The binder covers a patch on an HTH iclR-type domain-containing protein where helices, a short strand and their adjoining loops come together. It is a nanobody, numbered sequentially along its chain, as is the target. All structures and binding effects here are computed predictions, not measurements.

Target sequence: MNWLDRLSVRELRALRFLREKPQGASLKEISDSLGIPPSSAHGLMQKLLALNLVDKNGQGKYYLTKAGEQVLEKIGAIITG

Starting nanobody: QVQLVESGGGLVQAGGSLRLSCAASGFTDDPFMMAWYRQAPGKEREWVAAIYISGGSKKYADSVKGRFTISRDNAKNTVYLQMNSLKPEDTAVYYCYVRSSRSYWGQGTQVTVSA

Predicted complex (target, then binder):
């Protein structure tokens, strides 16, 4: 599956931000990092949740899944390769 | 059965060093991240350092950057925390954490840094 065709730049930046936060990040932290309104960050996170690239704990913190980390690893290999 | 066995804790003077180890075994689904957390008396457990297994990316809490180094032995499925320039505020129980489809915690190892 070619995830570069399925993910926007903004969604990839969100995944990169979450990799910097292994403890998880709140919606506000994601919104602030990307420079977008909280409603836009929420919609972006709902897509990433549906794709199983992120997960959300009971305290509202978002973090990468295994699939999310693999997406970033593949992009990193292509760019640095 | 997943097992996480920590070792390397102890008593050390401020400015000293310790090396923690966590041997991880028994996984049926491959882990993708290993980490260390710590909990000081009367405080909540806090994240210290993490290593992502694929690619080897390492992340640190601001309070330990430049002093602590996380590393991993790929062949032995063991994660380490090298702790240098230790301070009394580093005193805590240190927990190994491994993430796959589930989260797994070790039983903890005590680190005590005396002034």
């Amino acid at each position: 599956m070619n995830w570069l065709d399925r993910l926007s730049v903004r969604e990839l930046r969100a995944l990169r931000f979450l990799r910097e936060k292994p403890q998880g990040a709140s919606l506000k932290e994601i919104s602030d990092s990307l420079g977008i309104p909280p409603s836009s960050a929420h919609g972006l996170m709902q897509k990433l949740l549906a794709l199983n690239l992120v997960d959300k704990n009971g305290q509202g913190k978002y973090y990468l899944t295994k699939a999310g980390e693999q997406v970033l690893e593949k992009i990193g290999a292509i760019i640095t390769g | 059965q997943v097992q996480l066995v920590e070792s390397g804790g102890g008593l050390v003077q401020a400015g000293g060093s310790l090396r923690l180890s966590c041997a991880a075994s028994g996984f049926t689904d491959d882990p993708f991240m290993m980490a260390w957390y710590r909990q000081a008396p009367g405080k909540e457990r806090e994240w210290v350092a993490a290593i992502y297994i694929s690619g080897g990316s390492k992340k640190y809490a601001d309070s330990v950057k430049g002093r602590f180094t996380i590393s991993r032995d790929n062949a032995k499925n063991t994660v380490y925390l090298q702790m240098n320039s230790l301070k009394p505020e580093d005193t805590a129980v240190y927990y190994c954490y491994v993430r796959s489809s589930r989260s797994y915690w070790g039983q903890g190892t005590q680190v005590t840094v005396s002034a």

Each step makes one or more swaps in the template, the best design so far. Swapped residues always belong to the binder.

## Step 1: F32M

F32, in CDR1, rests against target T65 and K66. Does F32M leave the target more firmly bound?

Result: No, much less firmly, by prediction. The variant finds no reliable docking position, perhaps because flexible methionine cannot replace a flat, rigid ring.

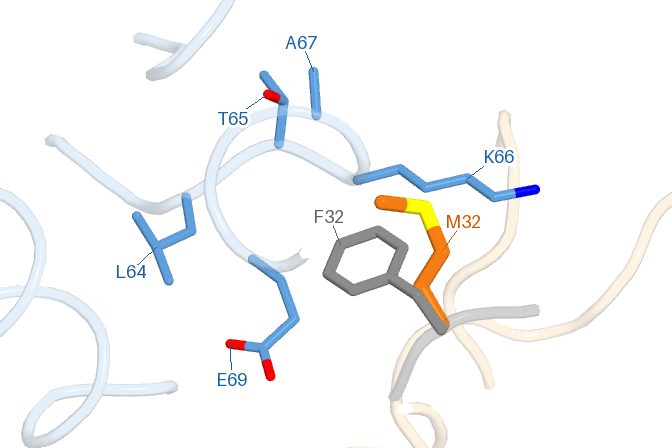
F32M overlaid on the earlier pose near target T65 and K66, with the old side chain gray, the new one orange and target residues blue. Here and below, any dashes link polar atoms that lie close in one sampled model; the text counts only contacts that most of the models share.

## Step 2: S57D

S57, in CDR2, has no lasting contact with the target. Does S57D leave binding intact?

Result: Yes, and predicted binding improves, making this the template. D57 lies against target R19 and forms a salt bridge with it. That attraction probably outweighs the repulsion from binder K59, now also near R19.

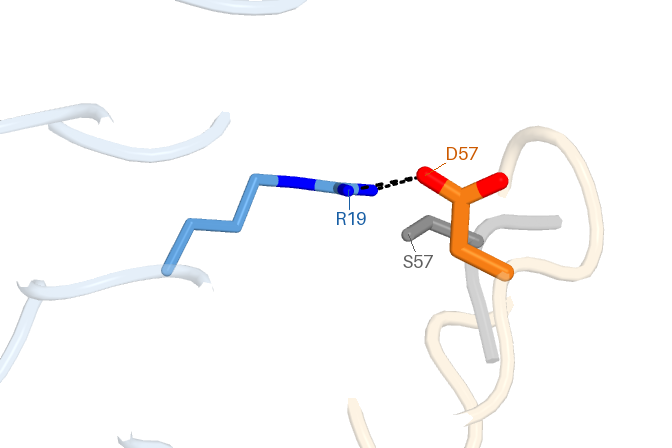
S57D beside target R19.

## Step 3: D30S

D30, in CDR1, hydrogen-bonds to target K66 through its backbone. Should D30S go into affinity maturation?

Result: Optional; predicted binding seems unaffected, and the template keeps D30. Serine makes the same backbone bond, so the side chain apparently matters little.

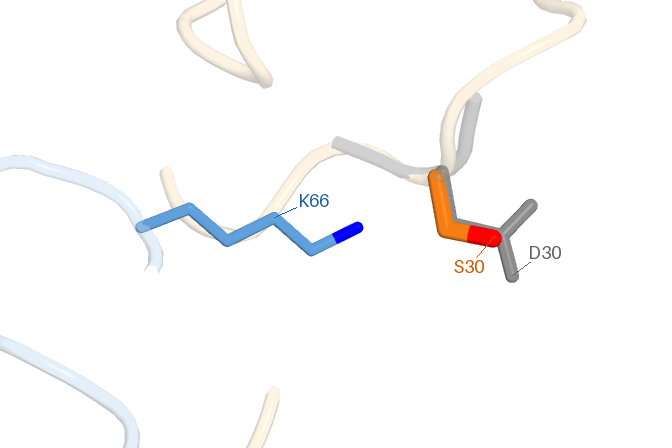
D30S beside target K66.

## Step 4: Y52I

Y52, in CDR2, hydrogen-bonds to the backbone of target R19 and presses against R19, P22 and E69. If the template acquires Y52I, which way does binding move?

Result: Sharply downward, most likely, with no dependable binding position predicted. Isoleucine is shorter and its side chain cannot hydrogen-bond, so it probably fails to span the site.

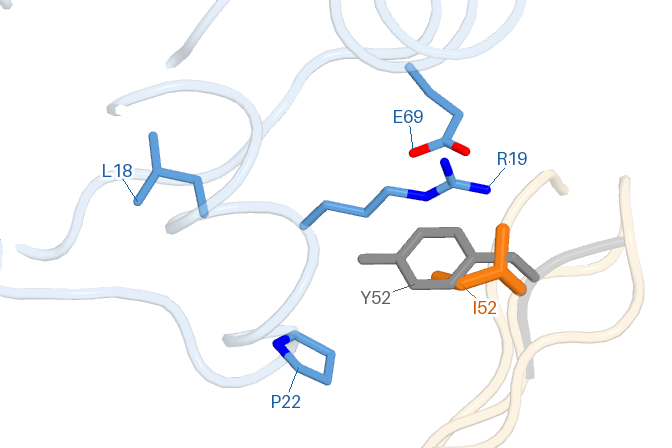
Y52I among target L18, R19, P22 and E69.

## Step 5: D57S and K59R

Binder D57 pairs with target R19. Nearby in CDR2, K59 forms a salt bridge with target E20, touches P22 and sits near the like-charged R19. Briefly: D57S with K59R, and binding?

Result: The pair greatly impairs predicted binding. S57 loses the bridge, while R59 largely repeats lysine's contacts. Undoing step 2 probably explains part of the drop, and the bulkier arginine may add to it.

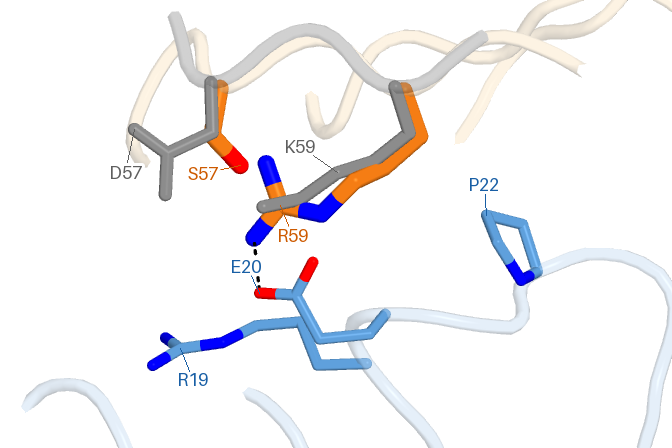
D57S and K59R near target R19, E20 and P22.

## Step 6: Y52R

Binder Y52 bonds to the backbone of target R19 and leans on R19, P22 and E69. What happens to affinity with Y52R?

Result: Predicted affinity falls. R52 keeps the backbone bond and gains a salt bridge to E69, but leaves P22 and puts positive charge beside R19. Binder D57 loses its bridge to R19 and ends up near the like-charged E20. These costs seem to exceed the gain.

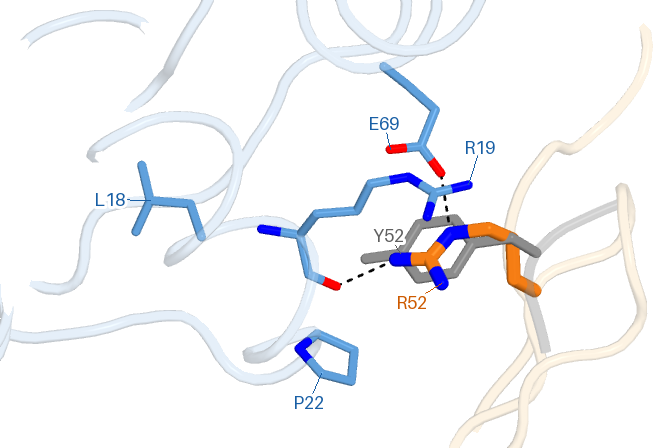
Y52R among target L18, R19, P22 and E69.

## Step 7: M33L

M33, in CDR1, sits against target P22. Does M33L give a firmer hold on the target?

Result: Yes, the modelled hold is firmer, and L33 joins the template. It touches the same proline, so the contacts do not explain the gain. The less flexible leucine may simply fit better.

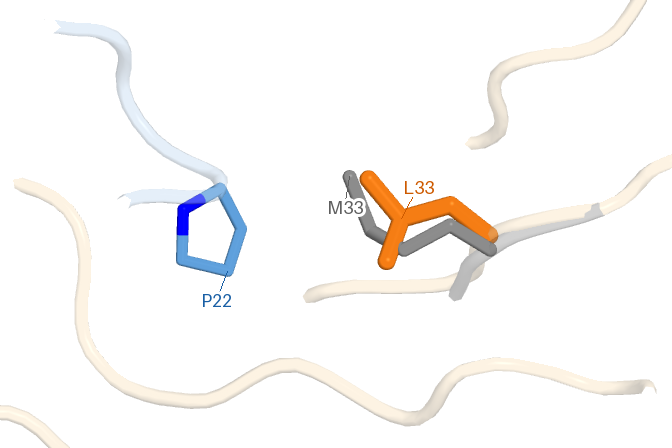
M33L beside target P22.

## Step 8: D29N and F32L

In CDR1, D29 forms a salt bridge with target K66, and F32 now covers T65, K66 and E69. Do D29N and F32L together leave binding intact?

Result: No, predicted binding is badly impaired. Neutral N29 loses the bridge, though L32 keeps the same neighbours. Binder Y52 also slips off E69, and binder R99 loses a hydrogen bond to the backbone of target L64. The lost charge, the lost ring or both could be responsible.

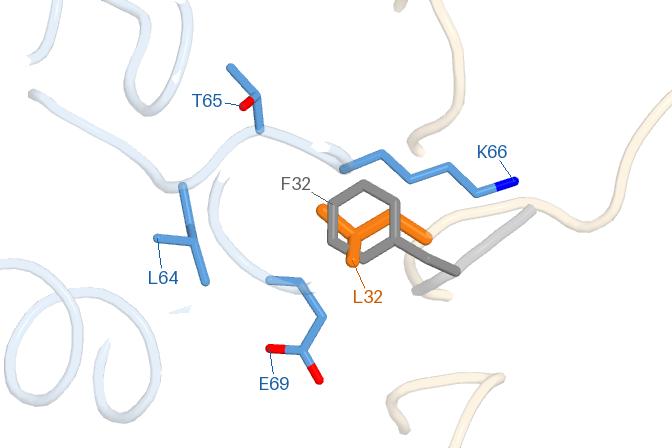
F32L near target L64, T65, K66 and E69.

## Step 9: D30S

The backbone of binder D30 still bonds to target K66. With L33 in place, should D30S go into affinity maturation?

Result: Again optional; computed binding is about the same, and D30 stays. The bond survives, presumably because it needs no particular side chain.

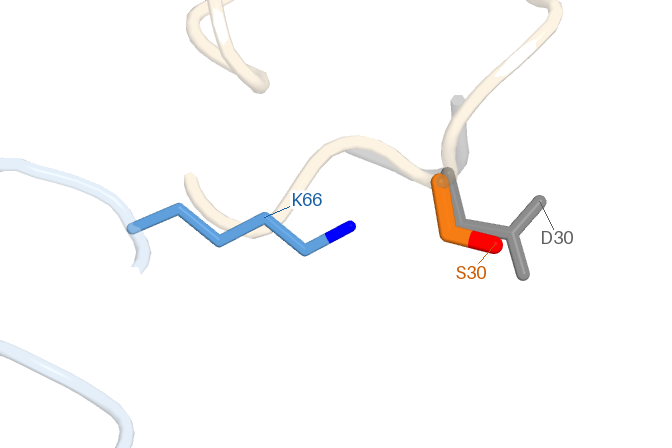
D30S next to target K66.

## Step 10: S54G and D57Y

In CDR2, S54 hydrogen-bonds to target E73, and D57 pairs with R19. If the template acquires S54G and D57Y, which way does binding move?

Result: Far downward, most likely. G54 only grazes E69 and E73. Y57 lies against R19 and E20 and hydrogen-bonds to E20, while the backbone of binder G55 bonds to E69. In CDR1, D29 and D30 lose their links to K66, and F32 leaves E69. The new contacts seem a poor trade, though neither swap can be blamed alone.

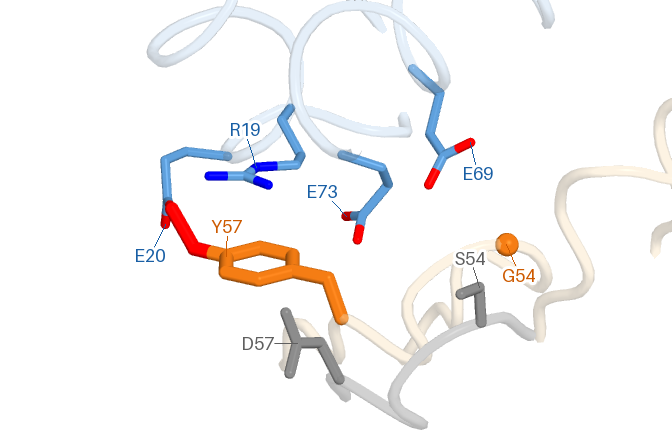
S54G and D57Y near target R19, E20, E69 and E73.

## Step 11: Y52H

Binder Y52 bonds to the backbone of target R19 and is wedged against R19 and E69. Briefly: Y52H and binding?

Result: It severely impairs predicted binding. H52 keeps the R19 contacts and hydrogen-bonds to E69, but no longer packs against it. Hydrogen bonds alone seem insufficient; the smaller ring probably underfills the space.

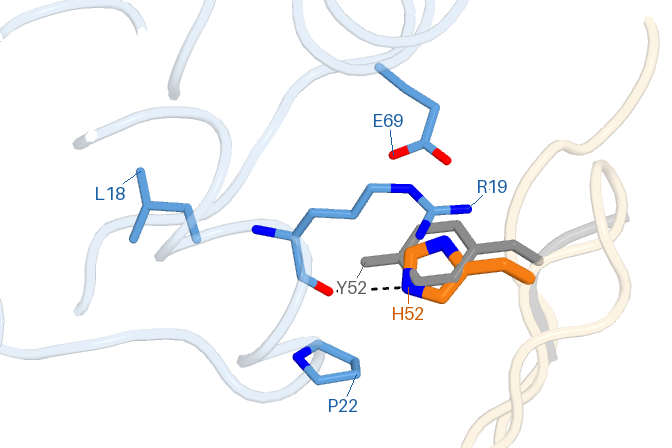
Y52H among target L18, R19, P22 and E69.

## Step 12: Y52V

Binder Y52 reaches from target E69 to R19, whose backbone it bonds. What happens to affinity with Y52V?

Result: Predicted affinity falls steeply, and the binder has no convincing placement. Like isoleucine, valine probably offers too little reach, and it has no hydrogen-bonding group.

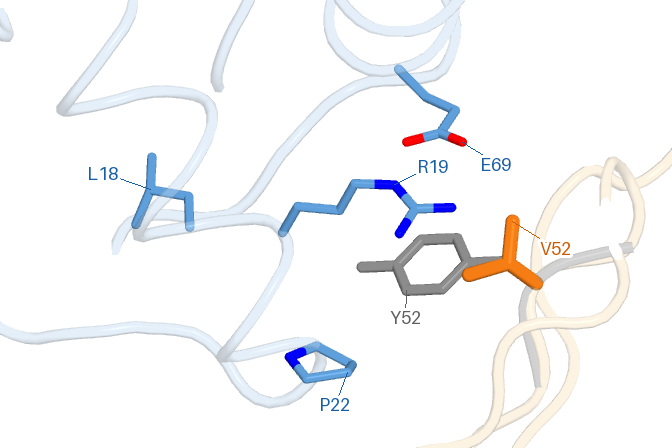
Y52V overlaid on the earlier pose near target L18, R19, P22 and E69.

## Step 13: L33F and Y52R

Binder L33 touches target P22, while Y52 contacts R19 and E69. Do L33F and Y52R leave the target more firmly bound?

Result: No, far less firmly in the prediction, with no trustworthy arrangement of the complex. Y52R alone causes a smaller drop in step 6, so the bulky F33 may add crowding near P22.

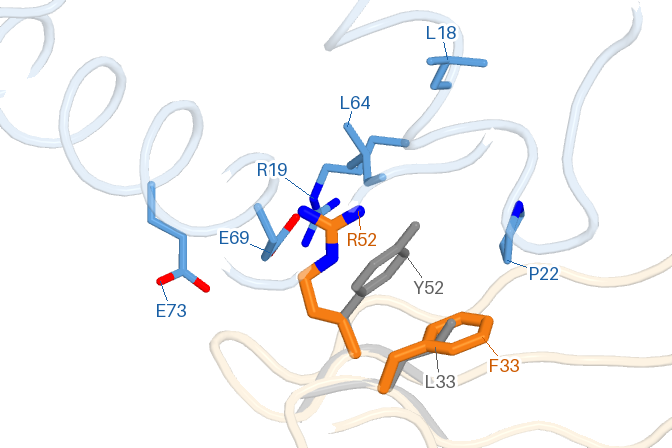
L33F and Y52R overlaid on the earlier pose near target R19, P22 and E69.

## Step 14: G55D and S103T

Neither G55, in CDR2, nor S103, in CDR3, touches the target consistently. Do G55D and S103T leave binding intact?

Result: Yes, predicted binding improves, and both enter the template. D55 forms a salt bridge with target R19, while T103 just brushes Y63. Binder S54 gains a hydrogen bond to E69, and K59 is no longer close to R19, although D57 now sits near E20. The new bridge is a plausible cause, but neither swap is tested alone.

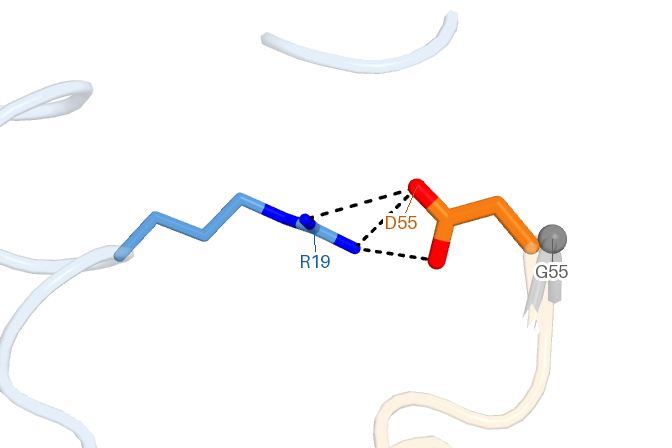
G55D beside target R19.

## Step 15: D30S and R102G

Binder D30 makes its backbone bond to target K66, and R102, in CDR3, has no regular target partner. Should D30S and R102G go into affinity maturation?

Result: Optional; modelled binding hardly changes, so the template stays. S30 keeps the bond and G102 makes no stable contact, suggesting that neither side chain contributes much.

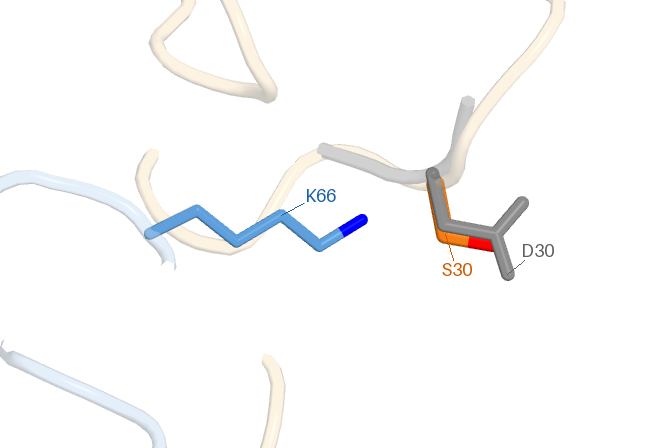
D30S shown with target K66.

## Step 16: L33M and R99I

Binder L33 rests on target P22. R99, in CDR3, hydrogen-bonds to the backbones of target P22 and L64 and lies against Y63. If the template acquires L33M and R99I, which way does binding move?

Result: Steeply downward, most likely. M33 still touches P22, but I99 loses arginine's contacts, and binder Y52 comes off E69. Reversing step 7 probably costs something, and the short, nonpolar isoleucine probably adds to the loss.

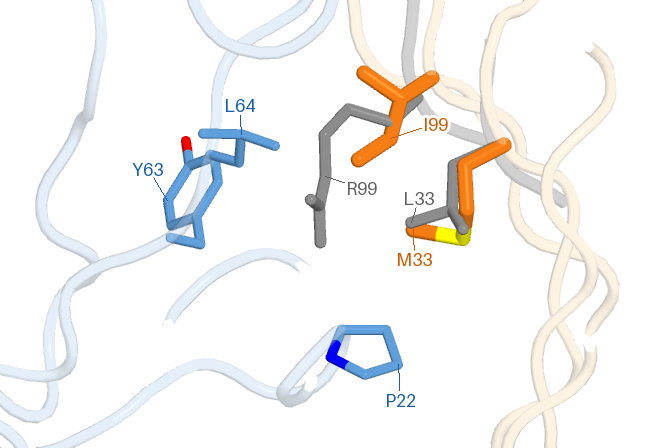
L33M and R99I near target P22, Y63 and L64.

## The final design

The best design comes from step 14 and carries M33L, G55D, S57D and S103T. It is predicted to bind far better than the starting nanobody, with a confidently modelled interface.

Final sequence: QVQLVESGGGLVQAGGSLRLSCAASGFTDDPFLMAWYRQAPGKEREWVAAIYISDGDKKYADSVKGRFTISRDNAKNTVYLQMNSLKPEDTAVYYCYVRSSRTYWGQGTQVTVSA

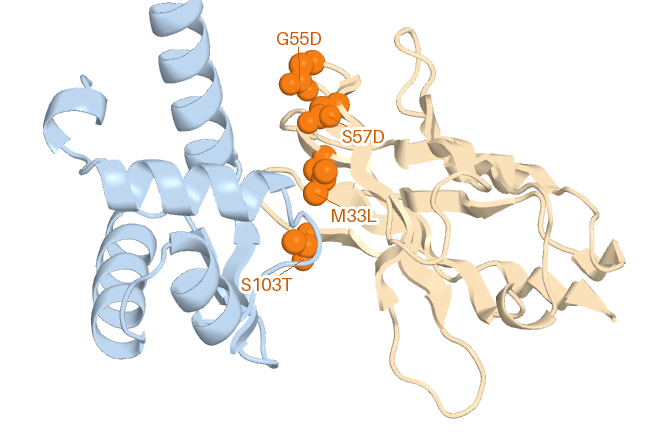
The final complex, with the target pale blue, the binder pale orange and side chains that differ from the start as orange spheres.

## What this target wants

The predictions favor aromatic residues at two binder positions: tyrosine at 52, between target R19 and E69, and phenylalanine at 32, over T65, K66 and E69. Around target P22 they favor leucine at 33, alongside the binder's untested W47 and A50.

They also favor opposite charges at the target's charged side chains: aspartate at binder 57 and probably 55 for R19, aspartate at 29 for K66, and lysine at 59 for E20. Binder S54 supplies hydrogen bonds to E69 and E73, and R99 reaches the target backbone at P22 and L64. Apart from 57, these positions change only in paired swaps, so their individual importance is less certain.

Binder positions 30 and 102 appear tolerant. The predictions argue against shorter or positively charged replacements for Y52, against giving up the F32 ring, and against combinations that remove the D29 or D57 salt bridges or the backbone bonds made by R99.